A lone phenylalanine sat in the target site, sharing a mostly helical surface with tyrosines, aliphatic side chains and several acidic residues. The target was a Lacal_2735 family protein from Psychroserpens sp., and the binder was an antibody Fv. All structures and binding outcomes here were computed, with nothing measured in a lab.

Target sequence: MREITKPSVVITIDNLIKEKQLLVAQYSVLIEDAYNYMENDNELSDIFEYEATQVMHRITQLDTKLSLSLV

Starting design: VH: QVQLVQSGAEVKKPGASVKVSCKASGYTFLFRYIHWVRQAPGQGLEWMGTILTNDGDTNYAQKFQGRVSMTRDTSTSTVYMELSSLRYEDTAVYYCARAYQGISILVPRGLGSIIAYWGQGTLVTVSS VL: QSVLTQPASVSGSPGQSITISCTGTSSDIGGYNYVSWYQQHPGKAPKLMIYEVNKRPSGVSSRFSGSKSGNTASLTISGLQAEDEADYYCFSSIDDDNGVFGGGTKLTVL

The two are predicted to dock like this:
């Protein structure tokens, strides 16, 4: 039932956590950028928001992987 | 609220080195350029260089090549600027400052050079 | 390495408009729209007033405006007030990781 966690599995989980941390940081920056341009350049603000949406989609995929890895 | 808090004033002798710290808070530290700008007494602003907080990649103004080193510590959200072989004309207030915009994949390059949020400045005095 | 050219000083009376020029080359101001303007009061850190030639950050008065023609960027301050008395610097870049300041302009309000 429970498999003994090997170093390679721990490294893989650590890599997913690190990737998520970077994506969360990137998402936060893109949202700030979108807000800063909202009144001065709507098209650029929309591009920042679009990229933020793509980053959030990736975060959701990683959350699913992390949930499955911890079971 | 973005805040950059710099280390205190320093007095150094000619030929020594100085390392100024700049601790960031109130925003996401990664994906940002942090610039260093100095101002000698009674003089204008002088851009020294910048560091990208992601990977620590740097670009220095030609005048400072070989004497300046910029580093960052992501665990403490702190950037450092070290200036070596100090001369009397290096007496100045040294500012760290964060770019207005972060970096992204889809947006044109150049936005990281908009300097928006400034630290309080650090006076470095070079005297014998 | 190079310094953008600004007048050393300009002056105006309360209520008037003034313009501060910043002249570079076709390789910087003429070719790119990464021009910003900074206001600095004595003993204080600079403050961003204008970015990308003509955009204002939140909290900056609409009395401040920017423009560019050829190799010259301009900062215009309308309805001049006593607190506008400060040093003003332009800054120009071509990429995320570079830039150069102008020599600075002292604005005096008479």
């Amino acid at each position: 039932m429970r498999e003994i966690t090997k170093p390679s599995v721990v490294i893989t989980i650590d890599n997913l956590i690190k990737e998520k941390q970077l994506l969360v940081a990137q998402y936060s920056v893109l949202i700030e950028d979108a807000y800063n341009y909202m009144e001065n350049d709507n098209e650029l603000s929309d591009i920042f928001e679009y990229e933020a949406t793509q980053v959030m989609h990736r975060i959701t995929q990683l959350d699913t992987k992390l949930s499955l890895s911890l079971v | 609220q973005v805040q950059l808090v710099q280390s205190g004033a320093e007095v150094k002798k000619p030929g020594a080195s100085v390392k100024v710290s700049c601790k960031a808070s109130g925003y996401t530290f990664l994906f940002r350029y942090i610039h260093w700008v100095r101002q000698a007494p009674g003089q204008g602003l002088e851009w020294m260089g910048t560091i990208l907080t992601n990977d620590g990649d740097t670009n220095y103004a030609q005048k400072f090549q070989g004497r300046v080193s910029m580093t960052r510590d992501t665990s403490t959200s702190t950037v450092y600027m070290e200036l070596s072989s100090l001369r009397y004309e290096d007496t100045a207030v040294y500012y760290c400052a964060r770019a207005y915009q972060g970096i992204s994949i889809l947006v044109p390059r150049g936005l990281g050079s908009i300097i928006a949020y400034w630290g309080q400045g650090t006076l470095v005095t070079v005297s014998s | 390495q190079s310094v953008l050219t600004q007048p050393a000083s300009v002056s105006g009376s309360p209520g008037q408009s003034i313009t501060i020029s910043c002249t570079g080359t076709s390789s910087d101001i003429g070719g790119y729209n990464y021009v910003s303007w900074y206001q600095q009061h004595p003993g204080k850190a600079p403050k961003l007033m204008i970015y990308e030639v003509n955009k204002r950050p939140s909290g900056v008065s609409s009395r401040f405006s920017g423009s560019k023609s050829g190799n010259t960027a301009s900062l215009t301050i309308s309805g001049l007030q006593a607190e506008d008395e400060a040093d003003y610097y332009c800054f120009s870049s071509i990429d995320d990781d570079n830039g150069v300041f102008g020599g600075g302009t002292k604005l005096t309000v008479l």

Numbering ran sequentially along each chain. At the start, heavy-chain CDR-H1 lay along target Leu22 to Glu32, CDR-H3 reached from target Glu32 to Glu51, and the light chain met target Tyr37, Asn40 and Asp41. Each mutant was made from the running best, and only improvements were carried forward.

With heavy-chain p.Gly102Ile, predicted binding weakened sharply. The glycine, in CDR-H3, had hydrogen-bonded to target Asp33 through its backbone. The mutant could not be placed reliably on the target, perhaps because that close approach left no room for a branched side chain.

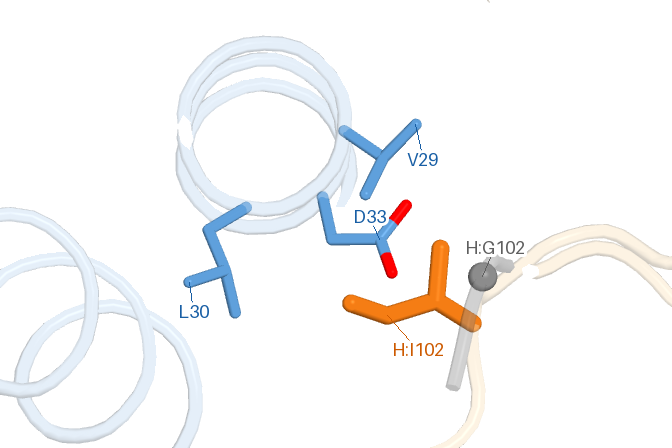
Heavy-chain p.Gly102Ile, with the old residue in gray, the new one in orange, and target Val29, Leu30 and Asp33 in blue. These views use one predicted model apiece and draw its polar contacts as dashes; the discussion ignores those that don't recur across predictions.

Light-chain p.Lys55Thr left the modelled binder about as sticky as before. The CDR-L2 lysine had rested against target Asn40 and formed a salt bridge with Asp41, whereas threonine only grazed Asn40. Contacts elsewhere with target Asp33, Asn36 and Asn40 also went, so these interactions seemed dispensable. Lysine stayed.

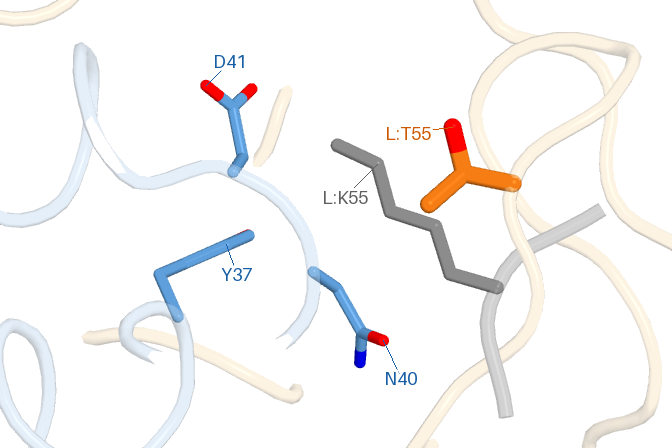
Light-chain p.Lys55Thr beside target Tyr37, Asn40 and Asp41.

The heavy-chain p.Gly102Leu mutant was dropped, predicted to bind far worse. Glycine's backbone bond to target Asp33 again gave way to an uncertain placement. Leucine branches farther from the backbone than isoleucine, which suggested that bulk mattered more than the branch point.

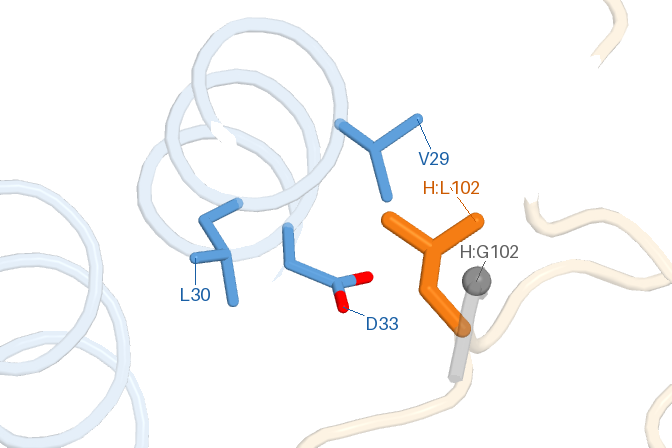
Heavy-chain p.Gly102Leu with target Val29, Leu30 and Asp33.

Heavy-chain p.Gly102Ala made what was expected to be a poorer binder than the running best. Alanine kept the backbone bond to target Asp33 and added contact with Val29, but heavy-chain Thr28, Leu30 and Gln101 all lost interactions. Even a methyl group seemed enough to unsettle the surrounding fit.

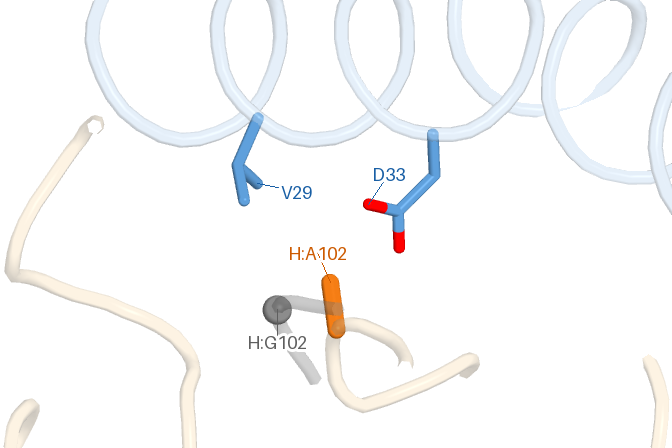
Heavy-chain p.Gly102Ala near target Val29 and Asp33.

With heavy-chain p.Arg98Tyr, computed binding weakened. Arginine, at the base of CDR-H3, had formed a salt bridge with target Glu32. The neutral tyrosine lay against target Phe48 instead, with the antibody docked differently, so the cost could not be pinned on the lost charge alone.

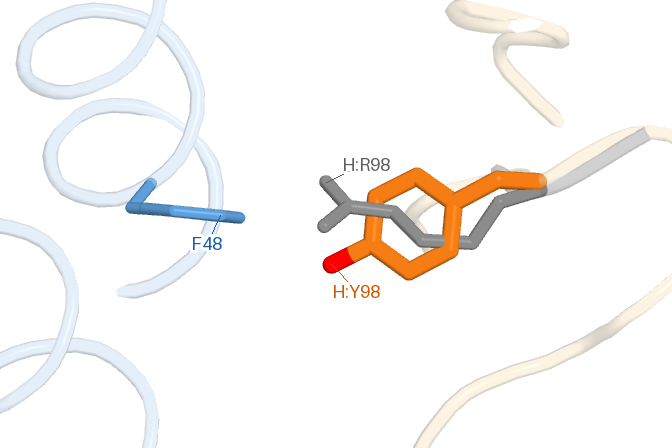
Heavy-chain p.Arg98Tyr and target Phe48, with the old binder laid onto the new pose.

Heavy-chain p.Val107Ile rendered the binder stickier in the prediction, and this mutant became the running best. Valine, in CDR-H3, had nestled against target Leu44 and Phe48. Isoleucine kept both and reached Ile47 as well. Its extra carbon probably covered this hydrophobic patch more fully, outweighing the contacts that heavy-chain Gln101 lost with target Asp33 and Tyr37.

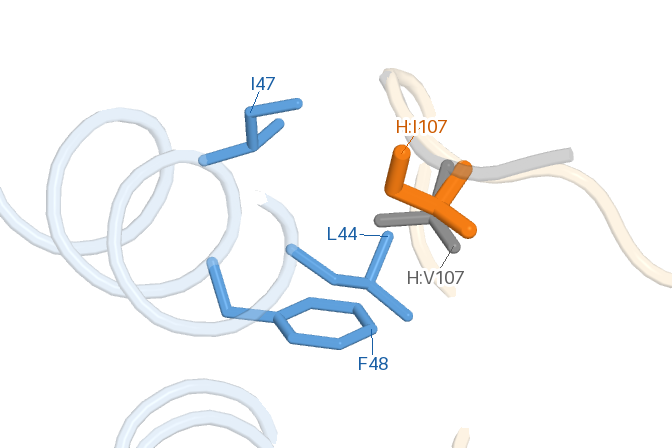
Heavy-chain p.Val107Ile with target Leu44, Ile47 and Phe48.

The heavy-chain p.Ile107Phe mutant was set aside, with weaker predicted binding. The ring touched only target Leu44, giving up Ile47 and Phe48, while heavy-chain Leu106 came away from target Tyr50. The patch apparently suited a compact, branched side chain better than a broad, flat one.

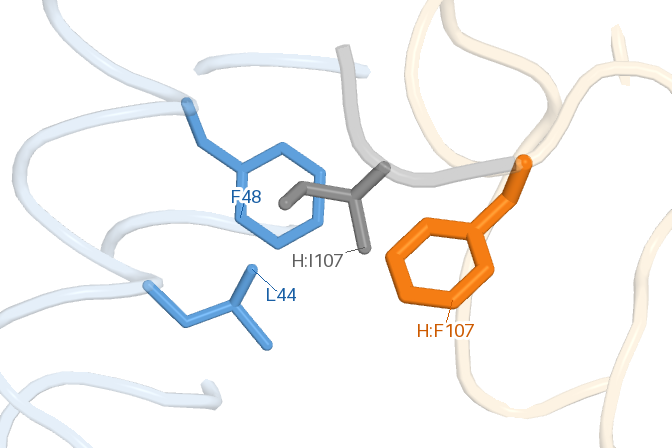
Heavy-chain p.Ile107Phe near target Leu44 and Phe48, with the old binder laid onto the new pose.

Heavy-chain p.Gln101Met gave a far poorer predicted binder than the running best. The CDR-H3 glutamine by now leaned on target Phe48, and methionine kept that contact while adding Tyr37. Elsewhere, heavy-chain Arg32 gained a salt bridge to target Asp33, and heavy-chain Thr28 lost its hydrogen bond to target Ser28. These exchanges did not readily explain so large a fall.

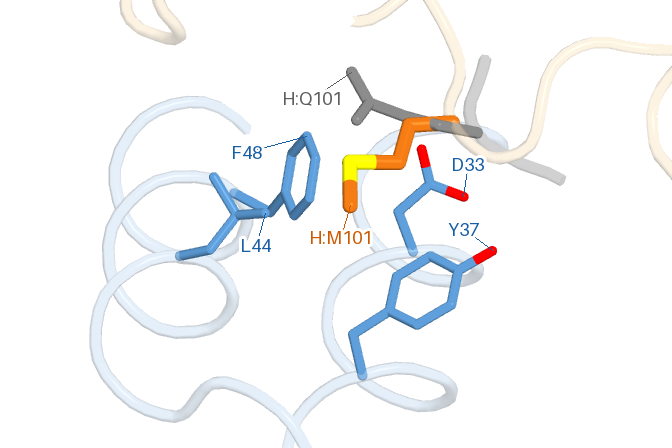
Heavy-chain p.Gln101Met among target Asp33, Tyr37, Leu44 and Phe48.

With heavy-chain p.Tyr100Lys, modelled binding held about steady, and tyrosine stayed. This CDR-H3 ring had lain against target Asn36 and Tyr37 and hydrogen-bonded to the Asn36 backbone, while lysine retained only Tyr37. Among other shifts, target Glu32 lost its salt bridge with heavy-chain Arg98 but gained hydrogen bonds from heavy-chain Thr28, which may have compensated.

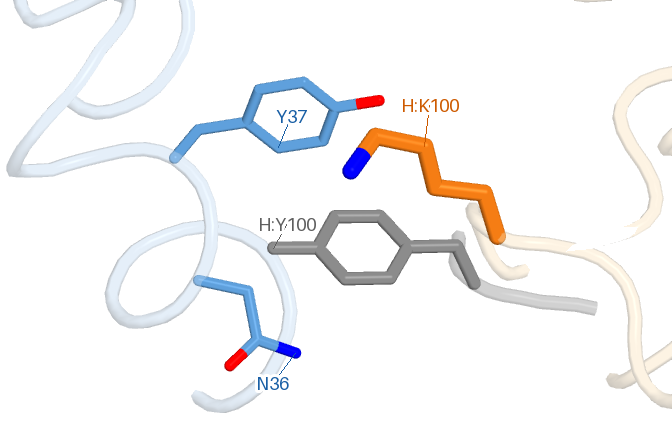
Heavy-chain p.Tyr100Lys beside target Asn36 and Tyr37.

Heavy-chain p.Leu106Val made the modelled binder less sticky. Leucine, in CDR-H3, had spanned target Ile47, Tyr50 and Glu51, with a backbone hydrogen bond to Glu51. Valine met only Ile47 and Phe48 and lost that bond, so leucine's longer reach probably helped seat this part of the loop.

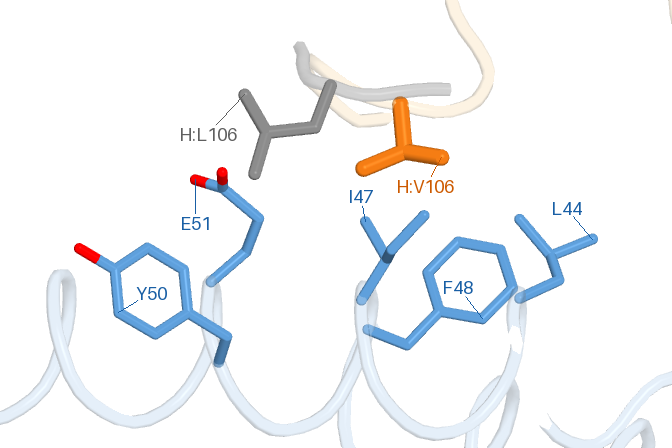
Heavy-chain p.Leu106Val with target Ile47, Phe48, Tyr50 and Glu51.

The heavy-chain p.Ser104Leu mutant was discarded, computed to bind much worse. The CDR-H3 serine had touched target Phe48 and hydrogen-bonded to Glu51. Leucine pressed against Ile47, Phe48 and Glu51 but had no hydroxyl to offer the carboxylate. Its bulk may also have shifted the interface, since heavy-chain Thr28, Arg32 and Arg98 lost interactions, and new contacts elsewhere did not make up the difference.

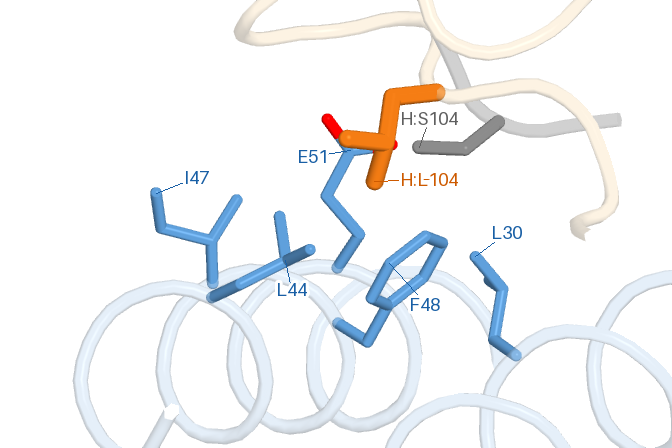
Heavy-chain p.Ser104Leu near target Ile47, Phe48 and Glu51.

Heavy-chain p.Phe31Gln was expected to bind more weakly than the running best. The CDR-H1 phenylalanine had covered target Leu22, Ala25, Gln26 and Val29. Glutamine kept most of this footprint but exchanged packing against Leu22 for a hydrogen bond to its backbone. This largely nonpolar helix face seemed to prefer the ring.

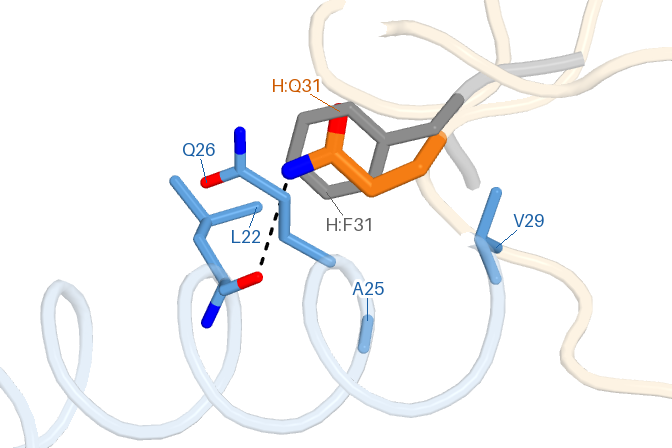
Heavy-chain p.Phe31Gln with target Leu22, Ala25, Gln26 and Val29.

With heavy-chain p.Ile105His, predicted binding was essentially unchanged, and isoleucine remained. Both residues hydrogen-bonded to target Glu51 through the CDR-H3 backbone, which probably explained why such different side chains served equally well.

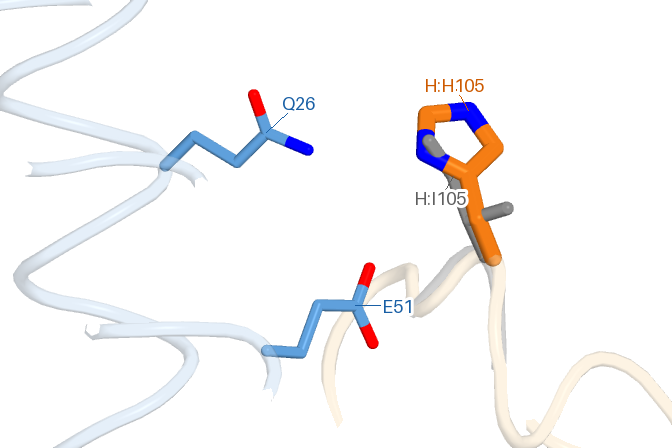
Heavy-chain p.Ile105His near target Gln26 and Glu51.

Heavy-chain p.Leu52Thr rendered the modelled binder stickier and joined p.Val107Ile in the running best. Neither residue at this CDR-H2 position made lasting contact with the target. The only new feature was light-chain Glu52 lying close to target Asp41, a pairing of like charges, so the contacts did not explain the gain.

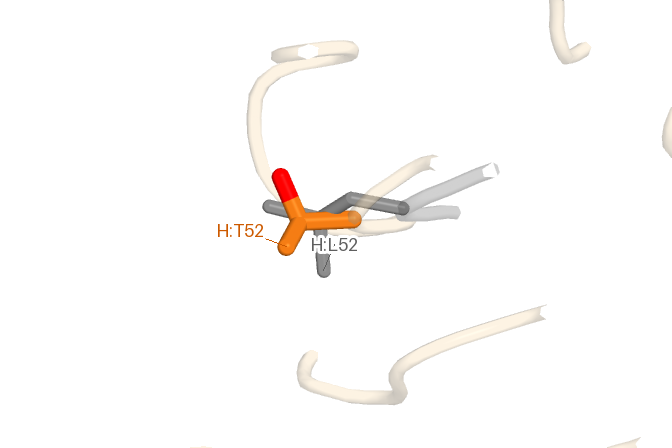
Heavy-chain p.Leu52Thr, with no target residue near enough to draw.

The heavy-chain p.Arg32Asn mutant was dropped, its predicted binding far worse. The CDR-H1 arginine had lain across target Val29 and formed a salt bridge with Glu32. With the shorter, neutral asparagine, no dependable docking emerged, suggesting that arginine's reach, charge or both helped anchor the antibody.

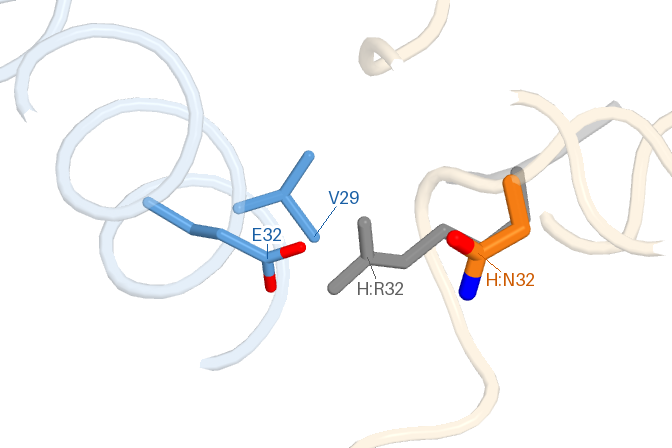
Heavy-chain p.Arg32Asn near target Val29 and Glu32, with the mutant laid onto the earlier design's pose.

Heavy-chain p.Gln101Gly produced a much poorer computed binder than the running best. Glutamine's contact with target Phe48 vanished, and glycine merely brushed Asp33. Lost packing and a floppier loop may have contributed, though methionine's earlier result suggested that packing alone was not enough here.

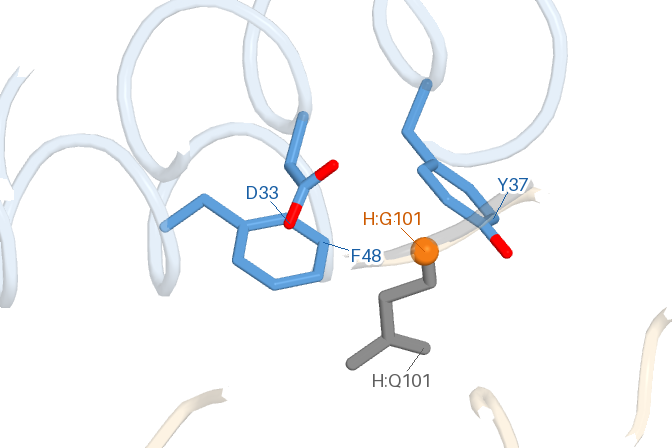
Heavy-chain p.Gln101Gly with target Asp33, Tyr37 and Phe48.

With heavy-chain p.Tyr100Arg, predicted binding weakened. Arginine only skimmed target Asp33, Asn36 and Tyr37, giving up tyrosine's packing and hydrogen bond, and light-chain Arg56 lost its backbone bond to target Asn40. Since lysine had been tolerated, positive charge seemed a less likely cause than losing contacts with none gained in return.

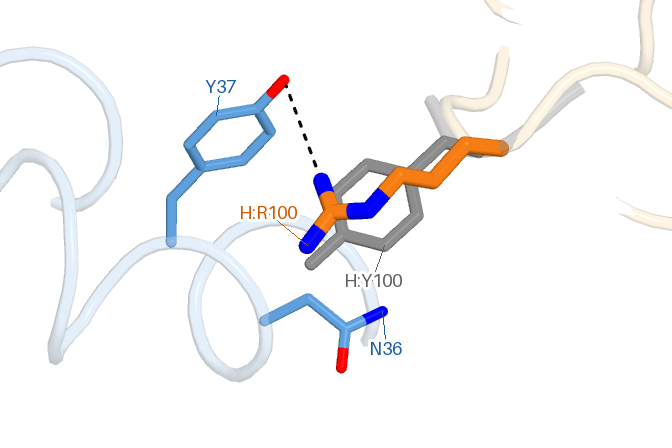
Heavy-chain p.Tyr100Arg beside target Asn36 and Tyr37.

The best design overall carried heavy-chain p.Leu52Thr + p.Val107Ile. It was predicted to bind far better than the starting antibody, through a confidently modelled interface.

Final design: VH: QVQLVQSGAEVKKPGASVKVSCKASGYTFLFRYIHWVRQAPGQGLEWMGTITTNDGDTNYAQKFQGRVSMTRDTSTSTVYMELSSLRYEDTAVYYCARAYQGISILIPRGLGSIIAYWGQGTLVTVSS VL: QSVLTQPASVSGSPGQSITISCTGTSSDIGGYNYVSWYQQHPGKAPKLMIYEVNKRPSGVSSRFSGSKSGNTASLTISGLQAEDEADYYCFSSIDDDNGVFGGGTKLTVL

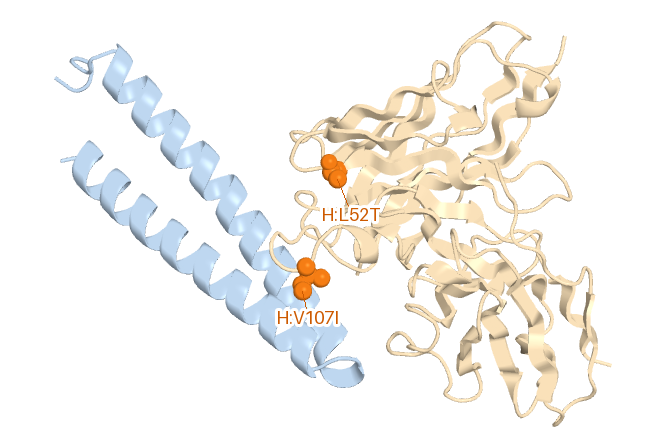
The final complex, with the target in pale blue, the binder in pale orange and the side chains of heavy-chain p.Leu52Thr + p.Val107Ile as orange spheres.

Taken together, the predictions favored well-fitted hydrophobic side chains at both ends of the site. Heavy-chain Phe31 covered the face from target Leu22 to Val29, while heavy-chain Leu106 and Ile107 covered target Leu44, Ile47, Phe48 and Tyr50. The acidic residues were best met by heavy-chain Arg32 and Arg98 at target Glu32, the bare backbone of heavy-chain Gly102 at target Asp33, and the small, polar heavy-chain Ser104 at target Glu51. The light chain bordered the site at target Tyr37, Asn40 and Asp41.

The predictions also preferred glutamine at heavy-chain 101 and threonine at heavy-chain 52, for less evident reasons. Heavy-chain 105 tolerated histidine, light-chain 55 tolerated threonine, and heavy-chain 100 accepted lysine but not arginine. The heavy-chain replacements to avoid were those that added a side chain at 102, put bulk at 104, shortened 106, placed a ring at 107, made 31 polar, or removed either arginine facing target Glu32.